# Editing a minibinder against a bacterial putative nitroreductase

A tryptophan on a helix, followed along the chain by a leucine and a loop phenylalanine, is the landmark of this binding site. The target is a bacterial putative nitroreductase TM1586 domain-containing protein.

Target sequence: MDIPFSRWHPAIERRRSRRHFDSNLPIPPETLATLDRVCNQFAPFPHARSRLVTESAESVFKGVVGSYGKVKGAPAFIAFIGDMDDPFVQEEVGYTGEGIILEATALGLNTCWVAGFFRRETVASLIDVSDKEQVLAVTPVGYAQQSESWEEKLMSRFGRSHNRLPLSKLVRGLPGEKWPDWVNVSLEAARLAPSAGNRQPWGFEVQEDGITVFVRTGGPEFNVSKRLDCGIVMLHLEVAAADCGRRGQWEFLPSPQVGKFKMYSQSVLSALTQWGR

Starting binder, 92 residues: NDDPELARKFDRRMRKLLEYVKEHAEDPEDIEQAVTIVEILIMGLEIQIGGPTINVITEEQYEDVVDALEELIDEPELSPVVKQAIREVLAN

In silico complex, binder last:
Amino acid sequence: MDIPFSRWHPAIERRRSRRHFDSNLPIPPETLATLDRVCNQFAPFPHARSRLVTESAESVFKGVVGSYGKVKGAPAFIAFIGDMDDPFVQEEVGYTGEGIILEATALGLNTCWVAGFFRRETVASLIDVSDKEQVLAVTPVGYAQQSESWEEKLMSRFGRSHNRLPLSKLVRGLPGEKWPDWVNVSLEAARLAPSAGNRQPWGFEVQEDGITVFVRTGGPEFNVSKRLDCGIVMLHLEVAAADCGRRGQWEFLPSPQVGKFKMYSQSVLSALTQWGR
Amino acid sequence: NDDPELARKFDRRMRKLLEYVKEHAEDPEDIEQAVTIVEILIMGLEIQIGGPTINVITEEQYEDVVDALEELIDEPELSPVVKQAIREVLAN
């Protein structure tokens, strides 16, 4: 499945982390079927996969209190599964999972990345995972309650849900006056990505042939890899670049870098268009 | 503006909040709410200082915590036991 950039780019601005869902508002079956199809078809990496589960969502979150409060009332959830033999599993799961979250957002659903505080063994019992696989994160899926919860209000007061660092604190390399328009649009979309604790651990190096994502922050990861957060931001960046007509691919890089978005040459773009890929 | 005494005061207030709710809880929700409040405040400060140990905080960071706790007293979904624990902690 190709990135549906015209659907997902507007969803970047609408996406919010929501934890309290209206259990009286079921997800329409047609909406579930669309989301399930995207979970199965958006698999850009063979070692990262997604599974929609429409049962037992409460059992995944029940009795778990962690970062930013308890998830309540969701009728469904999505599991993000990685093959732990893959050295890039974290960024691949973050990238793939954010695509699914942007599709859910485009369908009018609410979500929340949950990577550190959920019942991992309960999720593993509801889906088929191999011995080498692990559920790295989940998201509840549903319609959020109309007003923010007191937990959401408390997090917003500390700037943990909505505040984003300015690009001037995140970007190095080519100065902004030298950026083609797609670079600014892409970095603005990247800056809106969710992260564990809204920690925004990413940085961007702008070069003439692409943009490198790296882990900018030091300090602890709190049981959630910063490379997973960087995978989320990689998807945001690529969605916006594609909406500007800029196609490319990611080259994974060793720590402290994560990956470089390299634009396709004109000859590669012509071949991809001709083959229908 | 860093002050290790403010960090110790923050720690003492968080412990007192949890102890008060543990002692006076009428419902498991009371304990759940108190733990959630403390975890949000701790994580917020840990991210701001870049580490898992809150050894020093600024006066501004401490005032943000106090202001956040004061706002919670007015939340209609927060239990009366937790609101009273907040009042007791802020009274010191």

None of these binders has been made or tested; all structures and outcomes are computed. The binder meets the target mainly through its helices 2 and 3. Each step edits the working design, meaning the best so far. Target residues are labelled as such; all others are the binder's.

## Step 1

Q: Is the p.Leu41Phe version a better binder than the working design?

A: No, they are predicted to be on par. On helix 2, Leu41 rests against target Phe158, and the larger ring also reaches target Leu154. The extra contact brings no clear benefit, so leucine stays.

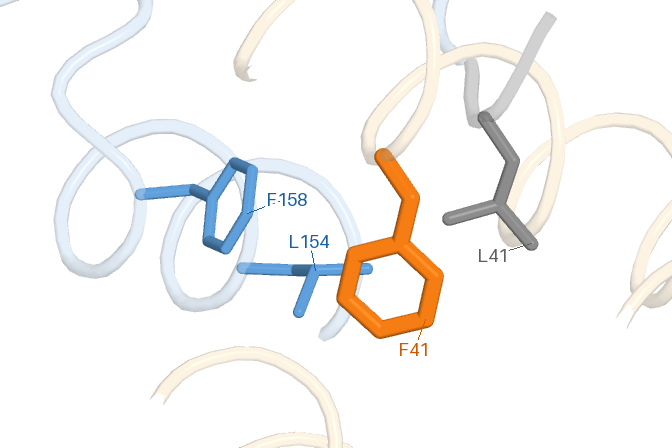
p.Leu41Phe, with the old side chain gray, the new one orange, and target Leu154 and Phe158 blue. In every panel, a dashed line is a polar contact in that particular model; the text follows the consensus of the predictions, so the two can differ.

## Step 2

Q: Gain, loss or no change from p.Ala68Glu?

A: No predicted change. Ala68, on helix 3, lies against target Arg157 and Phe158. Glutamate keeps both contacts, adds target Leu154 and pairs with the arginine. Glu71 loses its own salt bridge to that arginine, so one pairing may simply replace another. The edit is dropped.

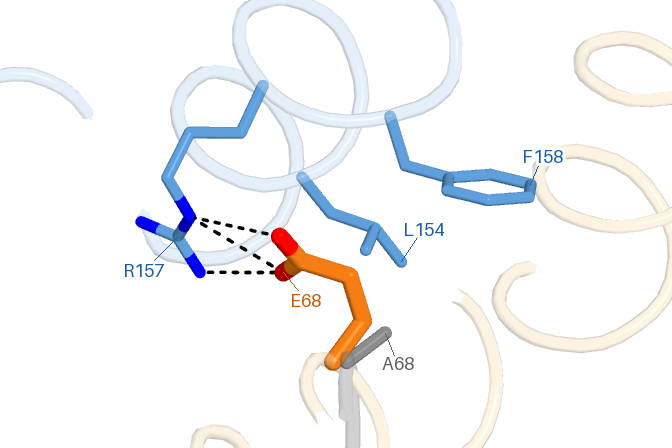
p.Ala68Glu beside target Leu154, Arg157 and Phe158.

## Step 3

Q: True or false: together, p.Glu39Gly, p.Gly44Thr, p.Pro52Glu and p.Ile57Val change binding very little.

A: True, as modelled. On helix 2, position 39 loses its hydrogen bond to the backbone of target Gly66, while Thr44 gains target Phe158. Loop position 52 lets go of target Pro220 and Phe222, and position 57 makes no lasting contact either way. Gains and losses may cancel. The set is dropped.

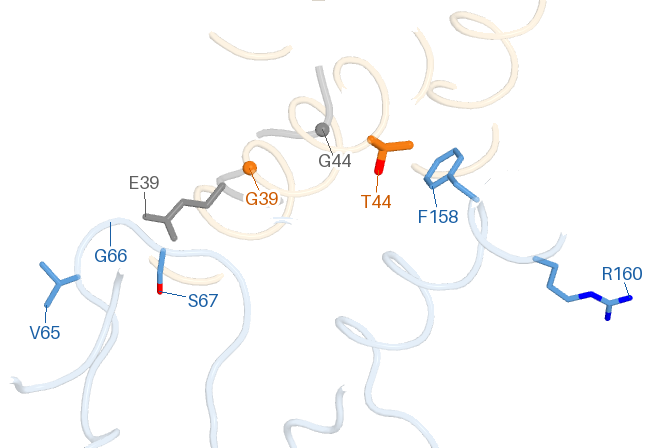
p.Glu39Gly and p.Gly44Thr near target Gly66, Phe158 and Arg160.

## Step 4

Q: Would p.Leu78Glu set this binder back?

A: Yes, predicted binding worsens greatly. Leu78, in a loop, leans on target Trp150; with glutamate, the binder cannot be placed reliably. A charge probably suits that aromatic surface poorly, and leucine stays.

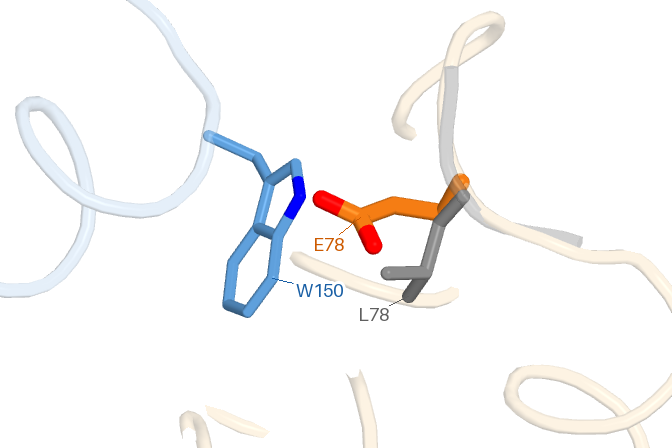
p.Leu78Glu beside target Trp150.

## Step 5

Q: How should p.Gly44Thr alone rank against the working design?

A: Above it in predicted binding. Gly44 only grazes target Arg160, whereas threonine offers a side chain to target Phe158. The binder shifts, bringing Leu45 against that ring, Met43 against target Phe117 and Thr36 against target Lys70, while Glu29 loses its salt bridge to target Lys72.

Filling the space beside the ring plausibly helps, and the other edits in step 3 apparently mask that benefit. Thr44 is carried forward.

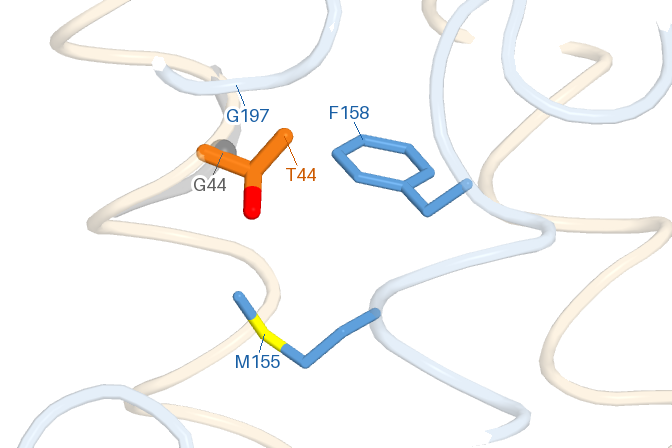
p.Gly44Thr near target Met155, Phe158 and Gly197, with the old binder laid onto the new pose.

## Step 6

Q: Do p.Leu45Thr, p.Gln48Arg, p.Ala68Leu and p.Leu78Ile together make a better binder?

A: No, a far poorer one is predicted. Beforehand, Leu45 touches target Phe158, Gln48 hydrogen-bonds to the backbone of target Gly197, Ala68 brushes target Leu154, and Leu78 meets target Trp150. The variant has no dependable placement, and no single edit can be blamed. All are dropped.

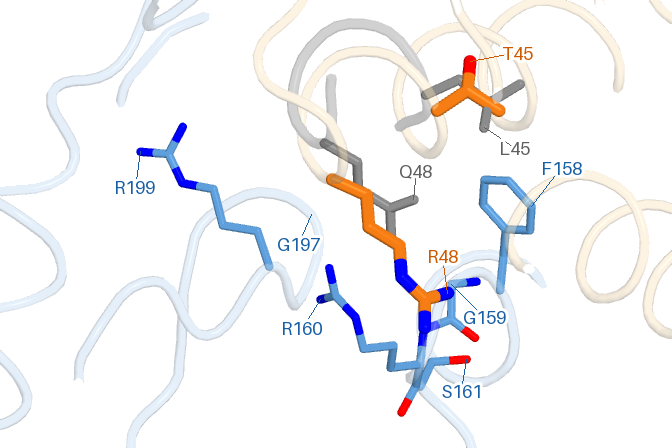
p.Gln48Arg and p.Leu45Thr near target Phe158, Gly197 and Arg199, with the variant laid onto the earlier pose.

## Step 7

Q: Gain, loss or no change from p.Gln33Glu, p.Leu41Tyr, p.Glu71Gln and p.Glu75Ala?

A: A large predicted loss. In the working design, Gln33 and Leu41 touch target Trp150 and Phe158, while Glu71 and Glu75 form salt bridges with target Arg157 and Lys153. Removing those charges, or adding polarity beside the rings, could hurt, but the modelled complex is too uncertain to tell. None is kept.

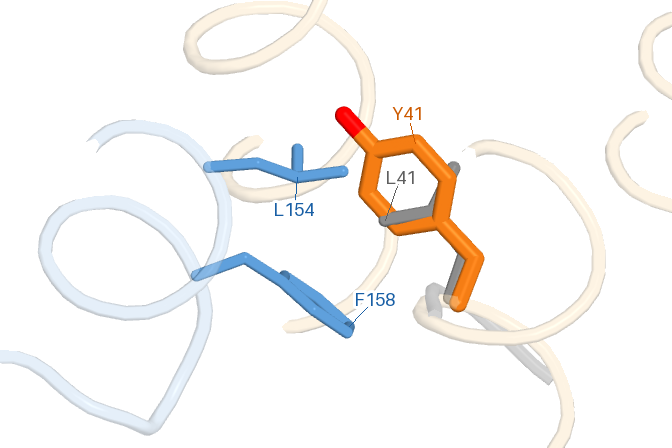
p.Leu41Tyr beside target Leu154 and Phe158.

## Step 8

Q: True or false: p.Asp64Glu changes binding very little.

A: False; computed binding deteriorates sharply. Asp64, on helix 3, sits against target Phe158 and Gly159. The longer glutamate instead pairs with target Arg157, hydrogen-bonds to target Ser161 and touches target His162. Leaving the ring may be costly, though these contacts do not readily explain so large a drop. The edit is set aside.

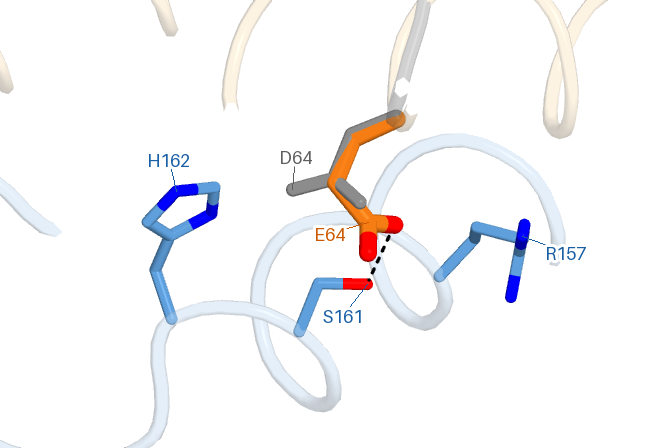
p.Asp64Glu near target Arg157, Ser161 and His162, with the old binder laid onto the new pose.

## Step 9

Q: Would p.Leu41Phe, p.Met43Val, p.Glu46Lys and p.Asp64Glu together set this binder back?

A: No, predicted binding improves. Phe41 spans target Leu154 and Phe158. Val43 keeps target Tyr68 and Phe117 and adds target Gly66, while Lys46 touches target Phe222 as glutamate does. Here Glu64 stays on target Phe158.

Alone, Phe41 is neutral in step 1 and Glu64 harmful in step 8, so context seems to matter, and no one edit earns the credit. All four are carried forward.

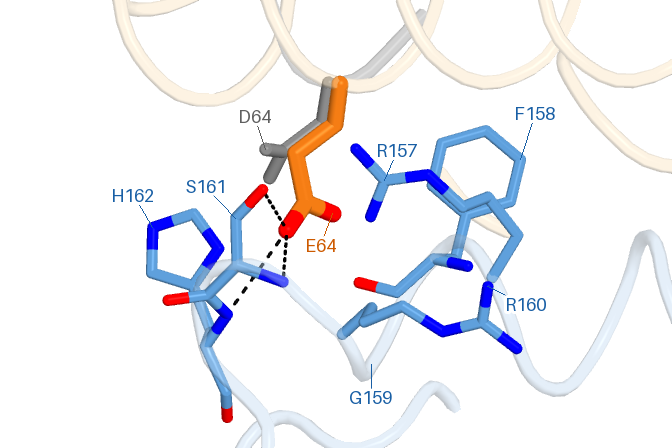
p.Asp64Glu beside target Arg157 through His162.

## Step 10

Q: How should the variant with p.Gln33Leu, p.Glu60Asp, p.Asp67Ser and p.Glu71Arg rank?

A: Far below the working design in predicted binding. Position 33 still touches target Trp150, and position 60 remains peripheral. On helix 3, Ser67 loses the salt bridge to target Arg157, and Arg71 loses those to target Arg157 and Arg160. Removing acids and adding a positive charge beside these arginines is a likely cause, though not isolated. The set is dropped.

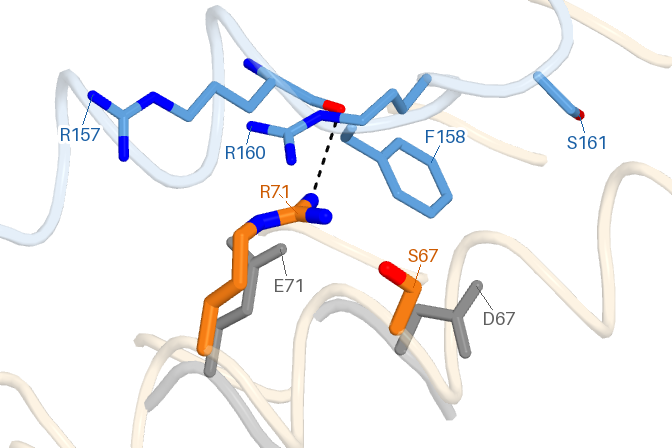
p.Glu71Arg and p.Asp67Ser near target Arg157, Phe158 and Arg160.

## Step 11

Q: Is the p.Glu71Trp version a better binder than the working design?

A: Yes, it is predicted to be. Glu71 pairs with target Arg157 and Arg160; tryptophan instead lies across target Lys153, Leu154 and Arg157. Leu45 also regains target Phe158. Lysine and arginine have long hydrocarbon stems, and covering these along with the leucine may be worth more than the salt bridges. Trp71 is carried forward.

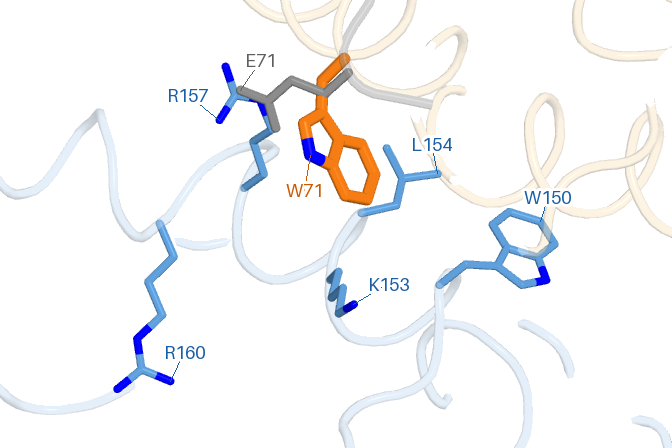
p.Glu71Trp near target Trp150, Lys153, Leu154 and Arg157.

## Step 12

Q: Gain, loss or no change from p.Ile37Met?

A: No change is expected. On helix 2, both side chains touch target Trp150, suggesting that either nonpolar shape serves. Isoleucine stays.

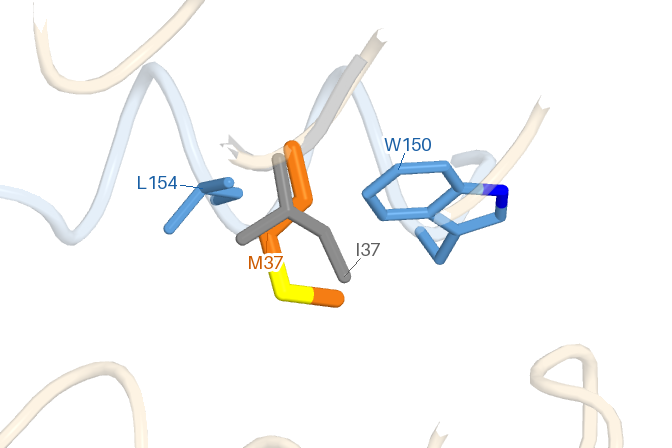
p.Ile37Met beside target Trp150 and Leu154.

## Step 13

Q: True or false: together, p.Gln33Val, p.Ile40Trp, p.Gly50Val and p.Trp71Ser change binding very little.

A: False; predicted binding falls steeply. Beforehand, Gln33 meets target Trp150, Ile40 nestles against target Leu154 and Met155, and loop residue Gly50 skims target Pro220 to Phe222. Tryptophan may crowd position 40, and serine cannot cover what Trp71 does, but no trustworthy complex emerges to separate the causes. None is kept.

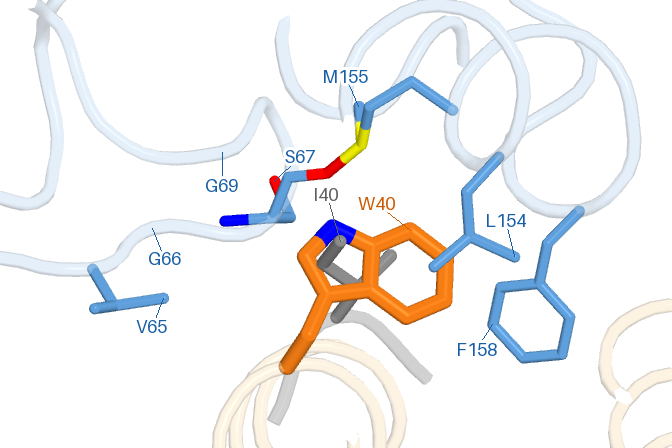
p.Ile40Trp near target Val65, Gly66, Leu154 and Met155.

## Step 14

Q: Would p.Thr44Asp set this binder back?

A: Yes, modelled binding worsens. Aspartate still touches target Phe158, but Gln48 loses its hydrogen bond to the backbone of target Gly197. A carboxylate probably suits the ring less than threonine's methyl group does. Threonine stays.

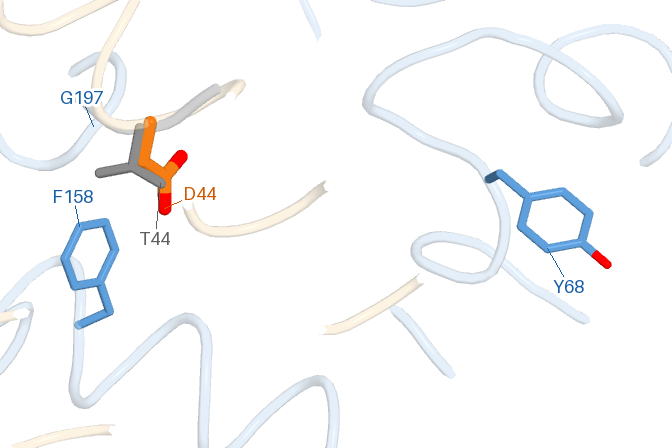
p.Thr44Asp near target Tyr68, Phe158 and Gly197.

## The resulting design

The best design comes from step 11 and is predicted to bind far better than the start, with a confidently modelled interface. It carries p.Leu41Phe, p.Met43Val, p.Gly44Thr, p.Glu46Lys, p.Asp64Glu and p.Glu71Trp.

Final sequence: NDDPELARKFDRRMRKLLEYVKEHAEDPEDIEQAVTIVEIFIVTLKIQIGGPTINVITEEQYEEVVDALEWLIDEPELSPVVKQAIREVLAN

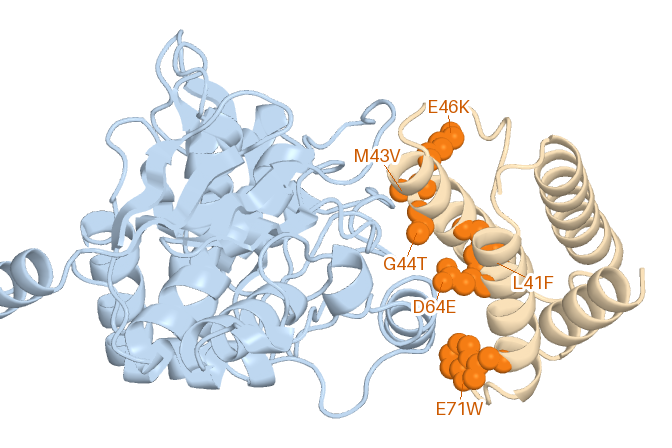
The final complex, with the target pale blue, the binder pale orange and the changed side chains as orange spheres.

## What this target wants

The predictions favor largely nonpolar cover for target Trp150, Leu154 and Phe158, supplied by binder positions 37, 40, 41, 45, 72 and 78. The clearest individual gains come from a small, uncharged threonine at 44 and a broad aromatic at 71. Around this core, Val43 and Ile47 meet target Tyr68, Gln48 hydrogen-bonds to target Gly197, and Glu32 pairs with target Lys70.

The predictions disfavor acids at 44 and 78, and glutamate at 64 without its companion edits. Less certainly, since the evidence comes from combined edits, they discourage great bulk at 40 and stripping the acids that face target Arg157 without supplying packing in their place.